# Shaping a minibinder to a phage tail assembly chaperone

The surface this binder covers is mostly helical, with exposed hydrophobic side chains, a scattering of acidic and amide groups, and loops along its edges. It belongs to a protein from Moraxella cuniculi DSM 21768 annotated as phage tail assembly chaperone protein E, or 41 or 14, and the sequence here may be one domain of it.

Target: MSKFTRDTLLKAIAKPAKPKQVTVGDQSFYIRKISVKEQSELAKLNDGKDADVFQGVANLALVGLSDEDGNQLLTTDDLDAVLQMPVEMLFGLADQINHFNGFNKTVETAEKN

Starting minibinder, 63 residues: SEKFFKQALEAFKITIKIRGVEEGPESFMGFLSTNFPAFRDPKINRKLKKRLMKEYRKELAEQ

Predicted starting complex, target first:
Amino acid sequence: MSKFTRDTLLKAIAKPAKPKQVTVGDQSFYIRKISVKEQSELAKLNDGKDADVFQGVANLALVGLSDEDGNQLLTTDDLDAVLQMPVEMLFGLADQINHFNGFNKTVETAEKN
Amino acid sequence: SEKFFKQALEAFKITIKIRGVEEGPESFMGFLSTNFPAFRDPKINRKLKKRLMKEYRKELAEQ
Repeated sequence: MSKFTRDTLLKAIAKPAKPKQVTVGDQSFYIRKISVKEQSELAKLNDGKDADVFQGVANLALVGLSDEDGNQLLTTDDLDAVLQMPVEMLFGLADQINHFNGFNKTVETAEKN
Repeated sequence: SEKFFKQALEAFKITIKIRGVEEGPESFMGFLSTNFPAFRDPKINRKLKKRLMKEYRKELAEQ
């Protein structure tokens, strides 16, 4: 085990999380964990008067799709292509990304421990 | 804001088609409030939850 130092900690937290392989319809994808910074940027894109739920779902897919190594696969230049996916495929993919990242969970505020 | 409600309701209907009725609207509400700051407003959140629950009960009755 390495010494627990600032440098070894920063190296450890910089490693990409392992991606997950999922199947939606007949298609296989890799999905990734989204960083705090990436989630914050997604929320900013979905904020305001012009926010669109379907476009927000597509933006989630752009950020959450991964190569085999956990790196983001698509960029914003690919948004139109993502928006042309069959609706069930896009929403199924977003649902998988949502669950993998824990966005589907609520914190029970009244629950004690 | 009515545009958001219509879109959210349609998105929930698509989600039910994909996943079935095994989970209620709370999972979807969590997704919306995480990713769309407008749905964090308690007034909007309560209205949407009511409408999603109505749609969910309708789908359960059709099972």

Every structure below, and every effect on binding, comes from computational prediction and not from measurement. Each mutant is built on the current lead, initially the starting design, and compared with it. Substitutions are always in the binder.

## E23→V

Predicted binding drops after E23→V. The glutamate, in the binder's second helix, only grazes target H99, and valine makes no lasting contact. Even a marginal polar contact may be useful here, or the helix may dislike a β-branched side chain. E23 stays.

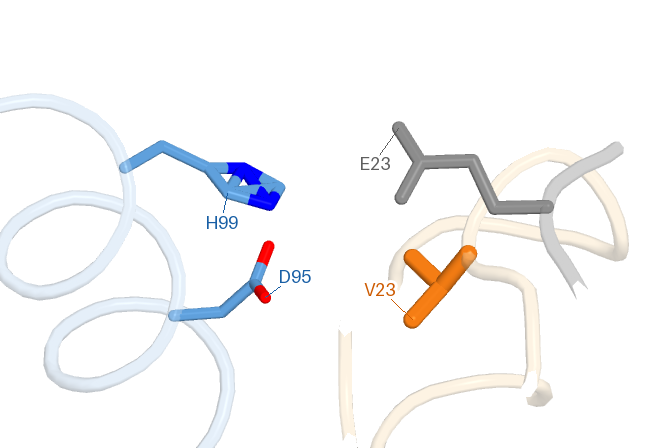
E23→V near target D95 and H99, with the old side chain in gray, the new one in orange and target residues in blue. The close-ups each come from a single predicted structure, whose polar contacts are dashed; the text counts only contacts that most of the models share.

## Q7→M

With Q7→M in place, modelled binding is about the same as for the current lead. In the first helix, glutamine hydrogen bonds to target D52 and the backbone of V53, and rests against both and F54. Methionine keeps only the packing against D52 and V53, while binder F36 reaches target A51. Nonpolar contact may make up for the missing hydrogen bonds. The lead keeps Q7.

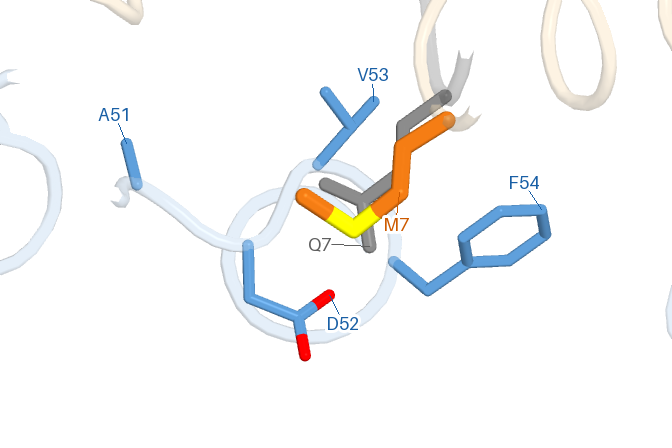
Q7→M beside target A51, D52, V53 and F54.

## K3→A and E23→I

The predicted effect of K3→A with E23→I is detrimental. Beforehand, K3 in the first helix has no stable partner and E23 just brushes target H99. The mutant cannot be placed on the target with confidence, so there are no new contacts to read. Isoleucine is β-branched like valine, but the loss cannot be assigned to either substitution, and both are dropped.

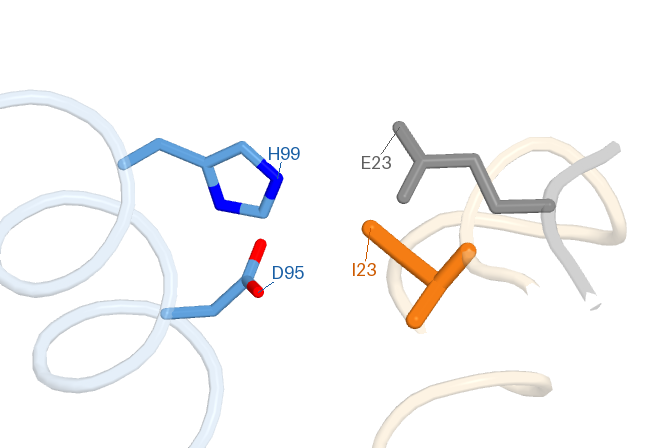
E23→I with target D95 and H99.

## F31→N

F31→N leaves expected binding essentially unaltered. This second-helix phenylalanine lies against target V57, L60 and N98 and shares a backbone hydrogen bond with F103. Asparagine keeps that bond and the N98 contact, but trades V57 and L60 for N104, bonding to its backbone. Binder S27 and N35 also gain hydrogen bonds to target N104 and N98, respectively. This polar network seems to offset the lost hydrophobic packing, and F31 remains.

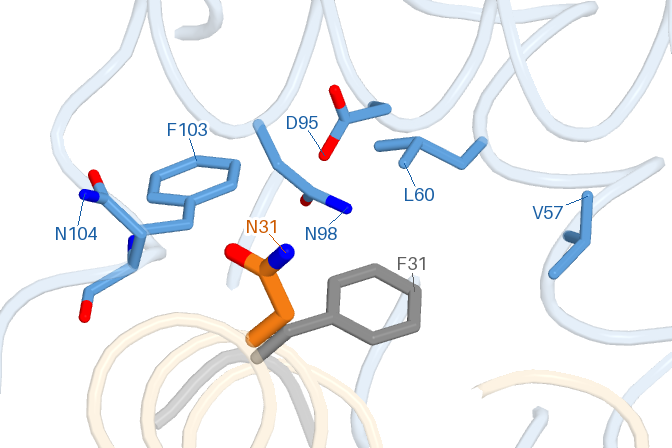
F31→N among target V57, L60, D95, N98, F103 and N104.

## A11→L and I18→E

Predicted binding holds steady after A11→L and I18→E, both in the first helix. Leucine touches target F91 just as alanine does. Glutamate keeps isoleucine's contact with target G92 but loses E88 and F91. Meanwhile binder I14 picks up target E88, and Q7 stops packing against target D52. The substitutions could each be harmless or could cancel out, and neither is kept.

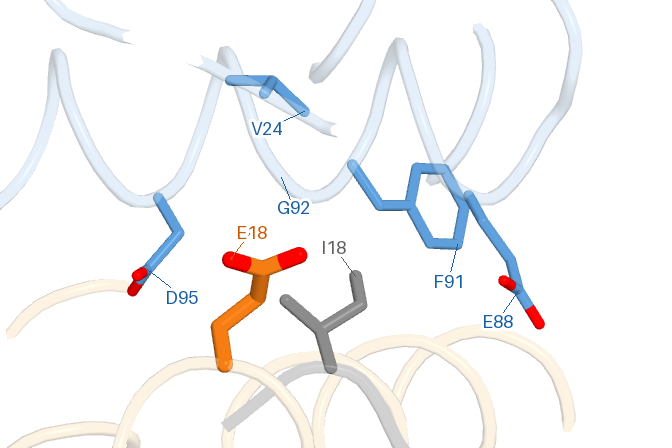
I18→E with target V24, E88, F91, G92 and D95.

## F4→L

With F4→L in place, modelled binding is stronger. Near the start of the first helix, phenylalanine reaches only target A51, whereas leucine contacts A51, D52 and V53. The smaller, more flexible side chain probably fits more closely where this target loop turns into a helix. The mutant becomes the current lead.

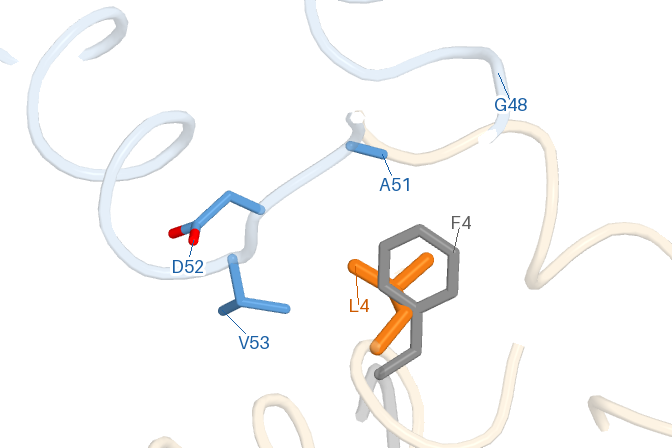
F4→L next to target G48, A51, D52 and V53.

## F36→N

The computed effect of F36→N is unfavorable. From the loop after the second helix, the aromatic ring spans target N46, V53 and G56, while asparagine retains only N46. Binder F39 moves onto target V53, but L4 loses both D52 and V53. Glycine leaves room on a helix surface for a large flat side chain, and a small amide likely cannot fill it. F36 stays.

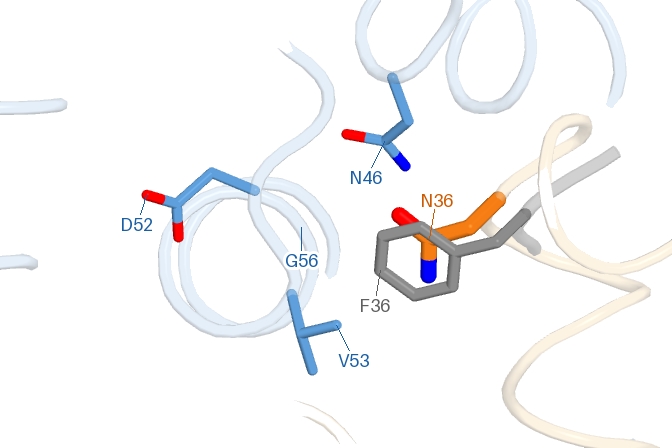
F36→N facing target N46, D52, V53 and G56.

## Q7→K

Q7→K reduces predicted binding. Lysine still lies along target D52, V53 and F54, but makes neither of glutamine's hydrogen bonds. Binder L32 and F36 gain contacts with target V53 and D52, respectively, while L4 loses V53. Methionine gave up the same bonds without a penalty, so the trouble may be a charge next to hydrophobic V53 and F54. The lead is unchanged.

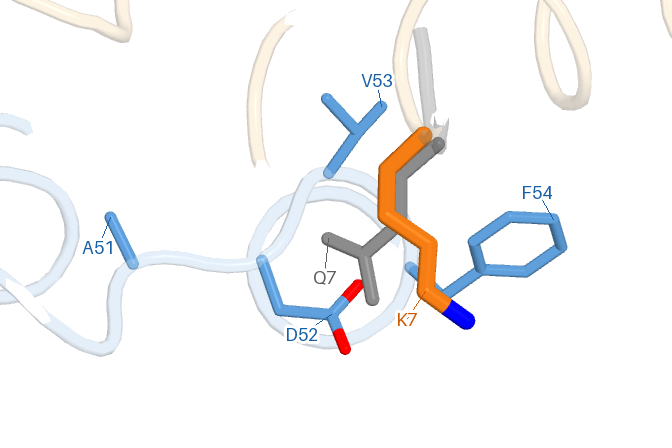
Q7→K beside target A51, D52, V53 and F54.

## K49→V

Modelled binding falls after K49→V. Neither side chain at this third-helix position holds a contact with the target. Elsewhere, binder K17, R19 and S27 gain polar links to target E88, H99 and D95, respectively, but L4 loses all its contacts. Valine may disturb the helix and shift the pose, though local contacts offer no explanation. Lysine is retained.

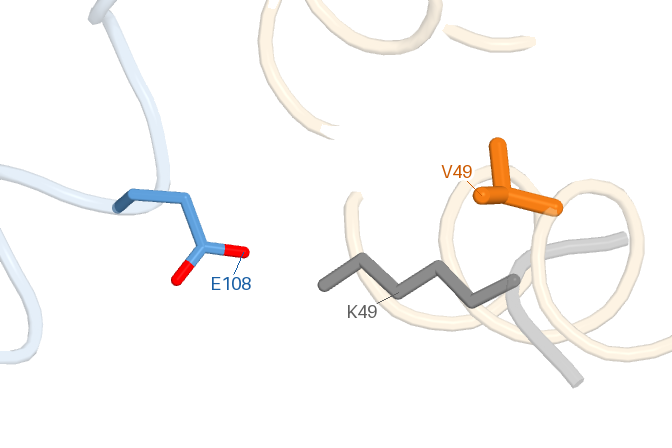
K49→V with target E108.

## N35→Q

With N35→Q in place, expected binding is stronger than for the current lead. At the end of the second helix, asparagine bonds to target N46 through the backbone. Glutamine preserves that and adds a hydrogen bond to target Q39, plausibly because one more methylene brings its amide within reach. Binder E23 also settles against target H99. Q35 joins L4 in the lead.

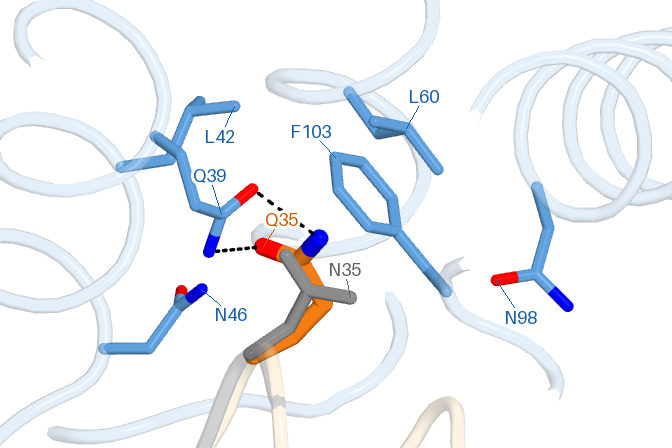
N35→Q among target Q39, L42, N46, L60, N98 and F103.

## I18→V

The predicted effect of I18→V is neutral. Isoleucine covers target E88, F91 and G92, and the shorter valine reaches only E88. Binder R19 gains packing against target D95 and S27 bonds to target N104, while E23 comes close to the similarly charged D95. Full coverage from position 18 appears dispensable, but I18 stays.

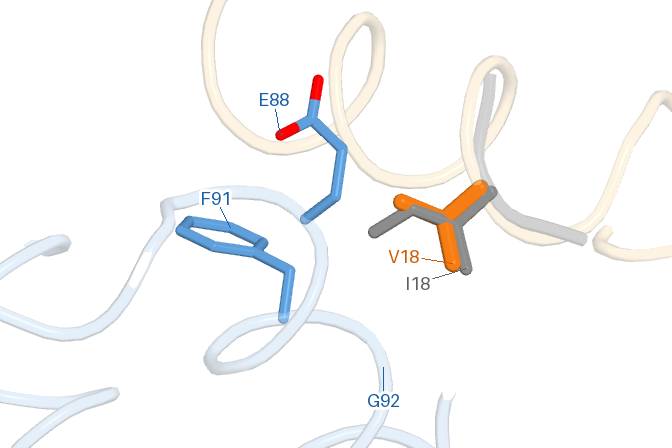
I18→V beside target E88, F91 and G92.

## A38→K

A38→K makes no appreciable difference to computed binding. Neither residue engages the target from this loop position, which probably explains the tolerance. Binder K49 gains a salt bridge to target E111, and F36 loses target G56. The lead keeps alanine.

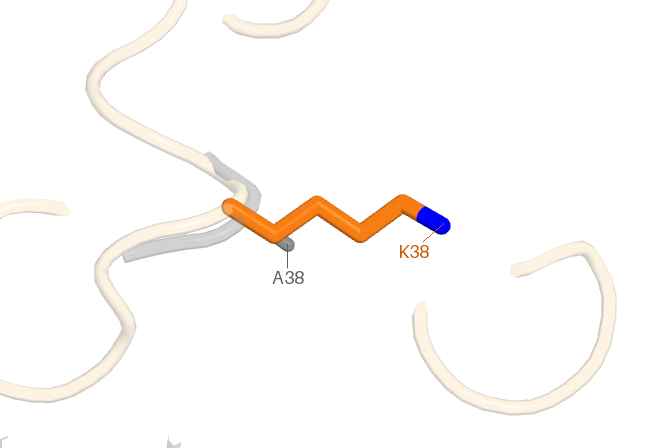
A38→K, with no target residue close enough to be drawn.

## Q7→K with Q35 in place

Predicted binding declines when Q7→K is made on this lead. Lysine keeps the packing and now forms a salt bridge with target D52, in place of glutamine's hydrogen bonds. However, binder K3 loses its own bridge to D52, L4 leaves target V53 and E23 stops packing against target H99, while A11 and L32 gain V53. The new ion pair may merely replace an old one while placing a charge by a hydrophobic patch. Q7 stays.

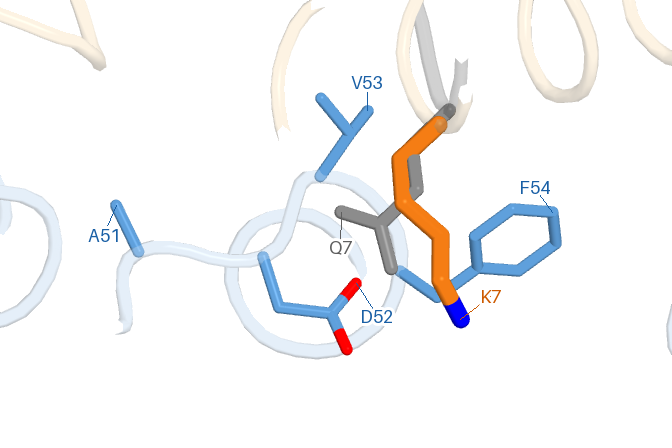
Q7→K with target A51, D52, V53 and F54.

## K3→R

With K3→R in place, modelled binding is much like the current lead's. Arginine preserves lysine's salt bridge to target D52 and adds hydrogen bonds to the backbone of target K49 and A51. Such bonds at the edge of an interface compete with water and may be worth little. K3 is kept.

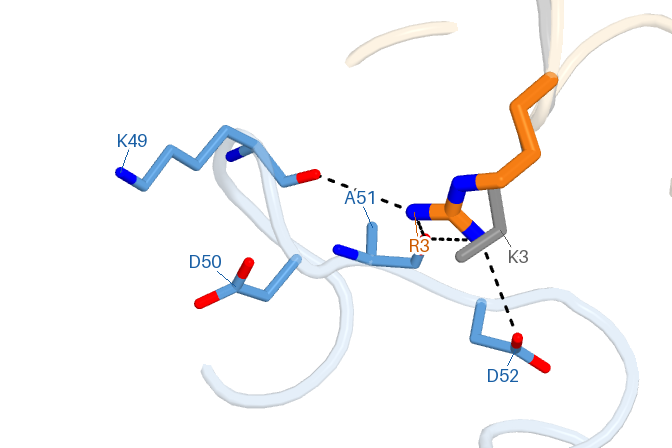
K3→R near target K49, D50, A51 and D52.

## E23→R and Q35→K

The predicted effect of E23→R with Q35→K is severely detrimental. Arginine gives up glutamate's hydrogen bond to target H99, but lies against H99 and D95 and forms a salt bridge with D95. Lysine keeps glutamine's bonds to target Q39 and N46 and adds packing against Q39 and F103.

These richer contacts do not explain the loss. One possibility is the cost of partly burying a charge by F103, and another is crowding near binder R19, which already pairs with target D95. Neither substitution can be singled out, and both are discarded.

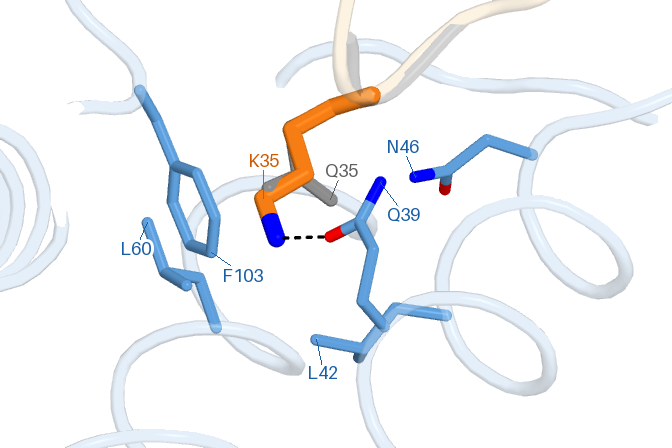
Q35→K among target Q39, L42, N46, L60 and F103.

## E23→Y

E23→Y weakens expected binding. Tyrosine leans on target D95 and H99 without glutamate's hydrogen bond to H99, and binder I18 loses target G92. Every replacement tried here removes a negative charge, so the carboxylate itself may matter, although its contact with H99 varies between models. E23 remains.

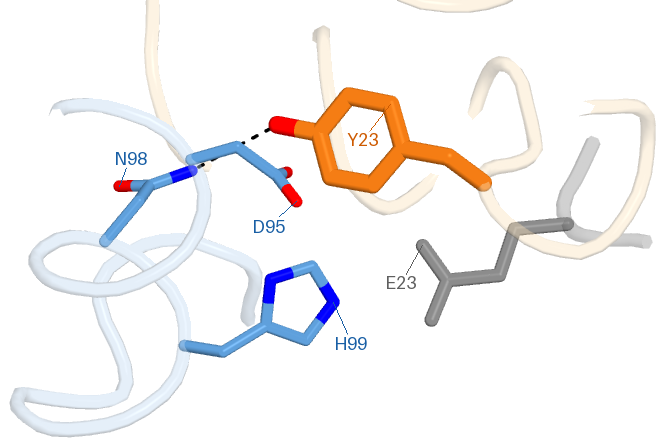
E23→Y beside target D95, N98 and H99.

## T34→N and N45→L

Predicted binding improves after T34→N and N45→L. In the second helix, threonine has a backbone hydrogen bond to target Q39 and rests on F103. Asparagine keeps both and also bonds to the backbone of target F103 and K105, a natural job for an amide facing a loop. In the third helix, leucine reaches target T106, where asparagine had no regular partner.

Binder R19, F28 and F31 gain packing against target H99, V53 and G56, respectively. K3 and L4 lose target D52, and I18 loses target E88. This mutant cannot divide the credit between the substitutions, and both enter the lead.

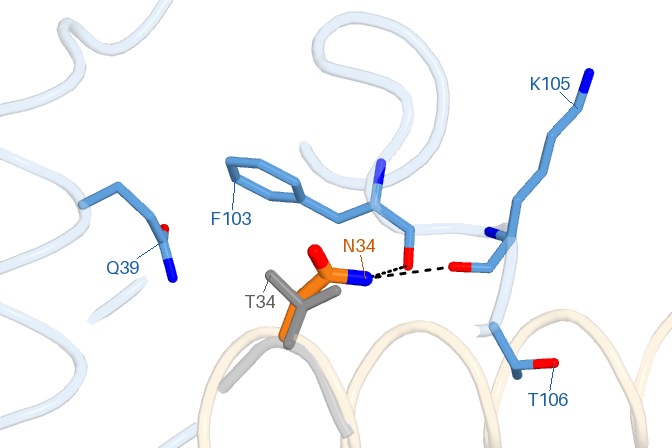
T34→N with target Q39, F103, K105 and T106.

## N34→T

With N34→T in place and L45 retained, modelled binding is weaker than for the current lead. Threonine keeps the Q39 bond and F103 packing but loses the hydrogen bonds to the target's F103 and K105 backbone. Peripheral contacts shuffle too: binder L4 regains target D52, for example, while K17 loses its salt bridge to target E88. The reversal shows that N34 contributes to the prediction, probably by gripping that loop, while L45's own share remains unknown. N34 stays.

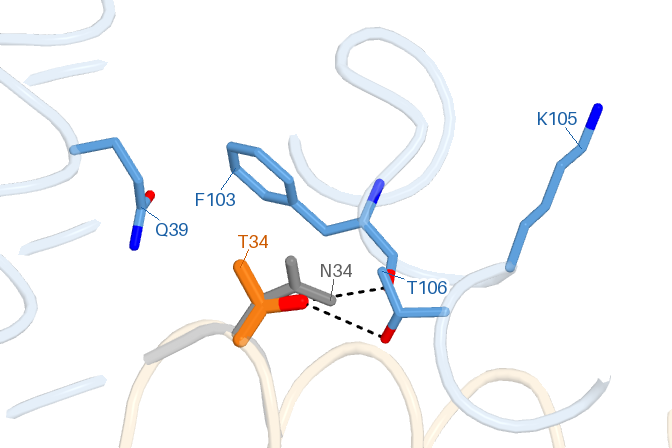
N34→T with target Q39, F103, K105 and T106.

## The final design

The best design carries F4→L, T34→N, N35→Q and N45→L. Its predicted binding is far better than the starting design's, and its interface is modelled with confidence.

Final sequence: SEKLFKQALEAFKITIKIRGVEEGPESFMGFLSNQFPAFRDPKILRKLKKRLMKEYRKELAEQ

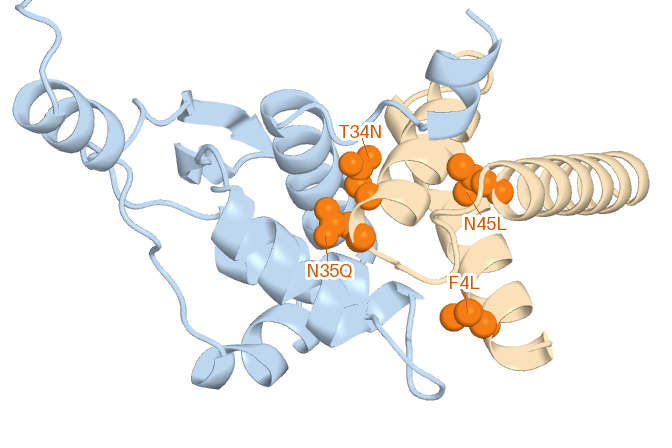
The whole final complex, with the target in pale blue, the binder in pale orange and the side chains that differ from the start as orange spheres.

## What this target wants

The predictions favor a hydrophobic center with neutral amides around it. Binder F36 should stay large and nonpolar over target V53 and G56. F31 covers target G56, V57 and L60, though asparagine can compensate there, and A11, I14 and I18 surround target F91, with some latitude at 18. Leucine is preferred to phenylalanine at position 4, although its contacts fade in the final model.

Among the amides, the predictions favor binder N34 against the backbone of target F103 and K105, and Q35 reaching target Q39. Position 7 accepts glutamine or methionine beside target D52 and V53. Around the rim, binder K17, R19 and R46 pair with target E88, D95 and E108, respectively, and L45 meets target T106, though none of these was tested alone.

The models argue against lysine at binder position 7, asparagine at 36, valine at 49, replacing E23 and, above all, combining R23 with K35. Extra contacts, even salt bridges, do not reliably bring stronger predicted binding on this surface.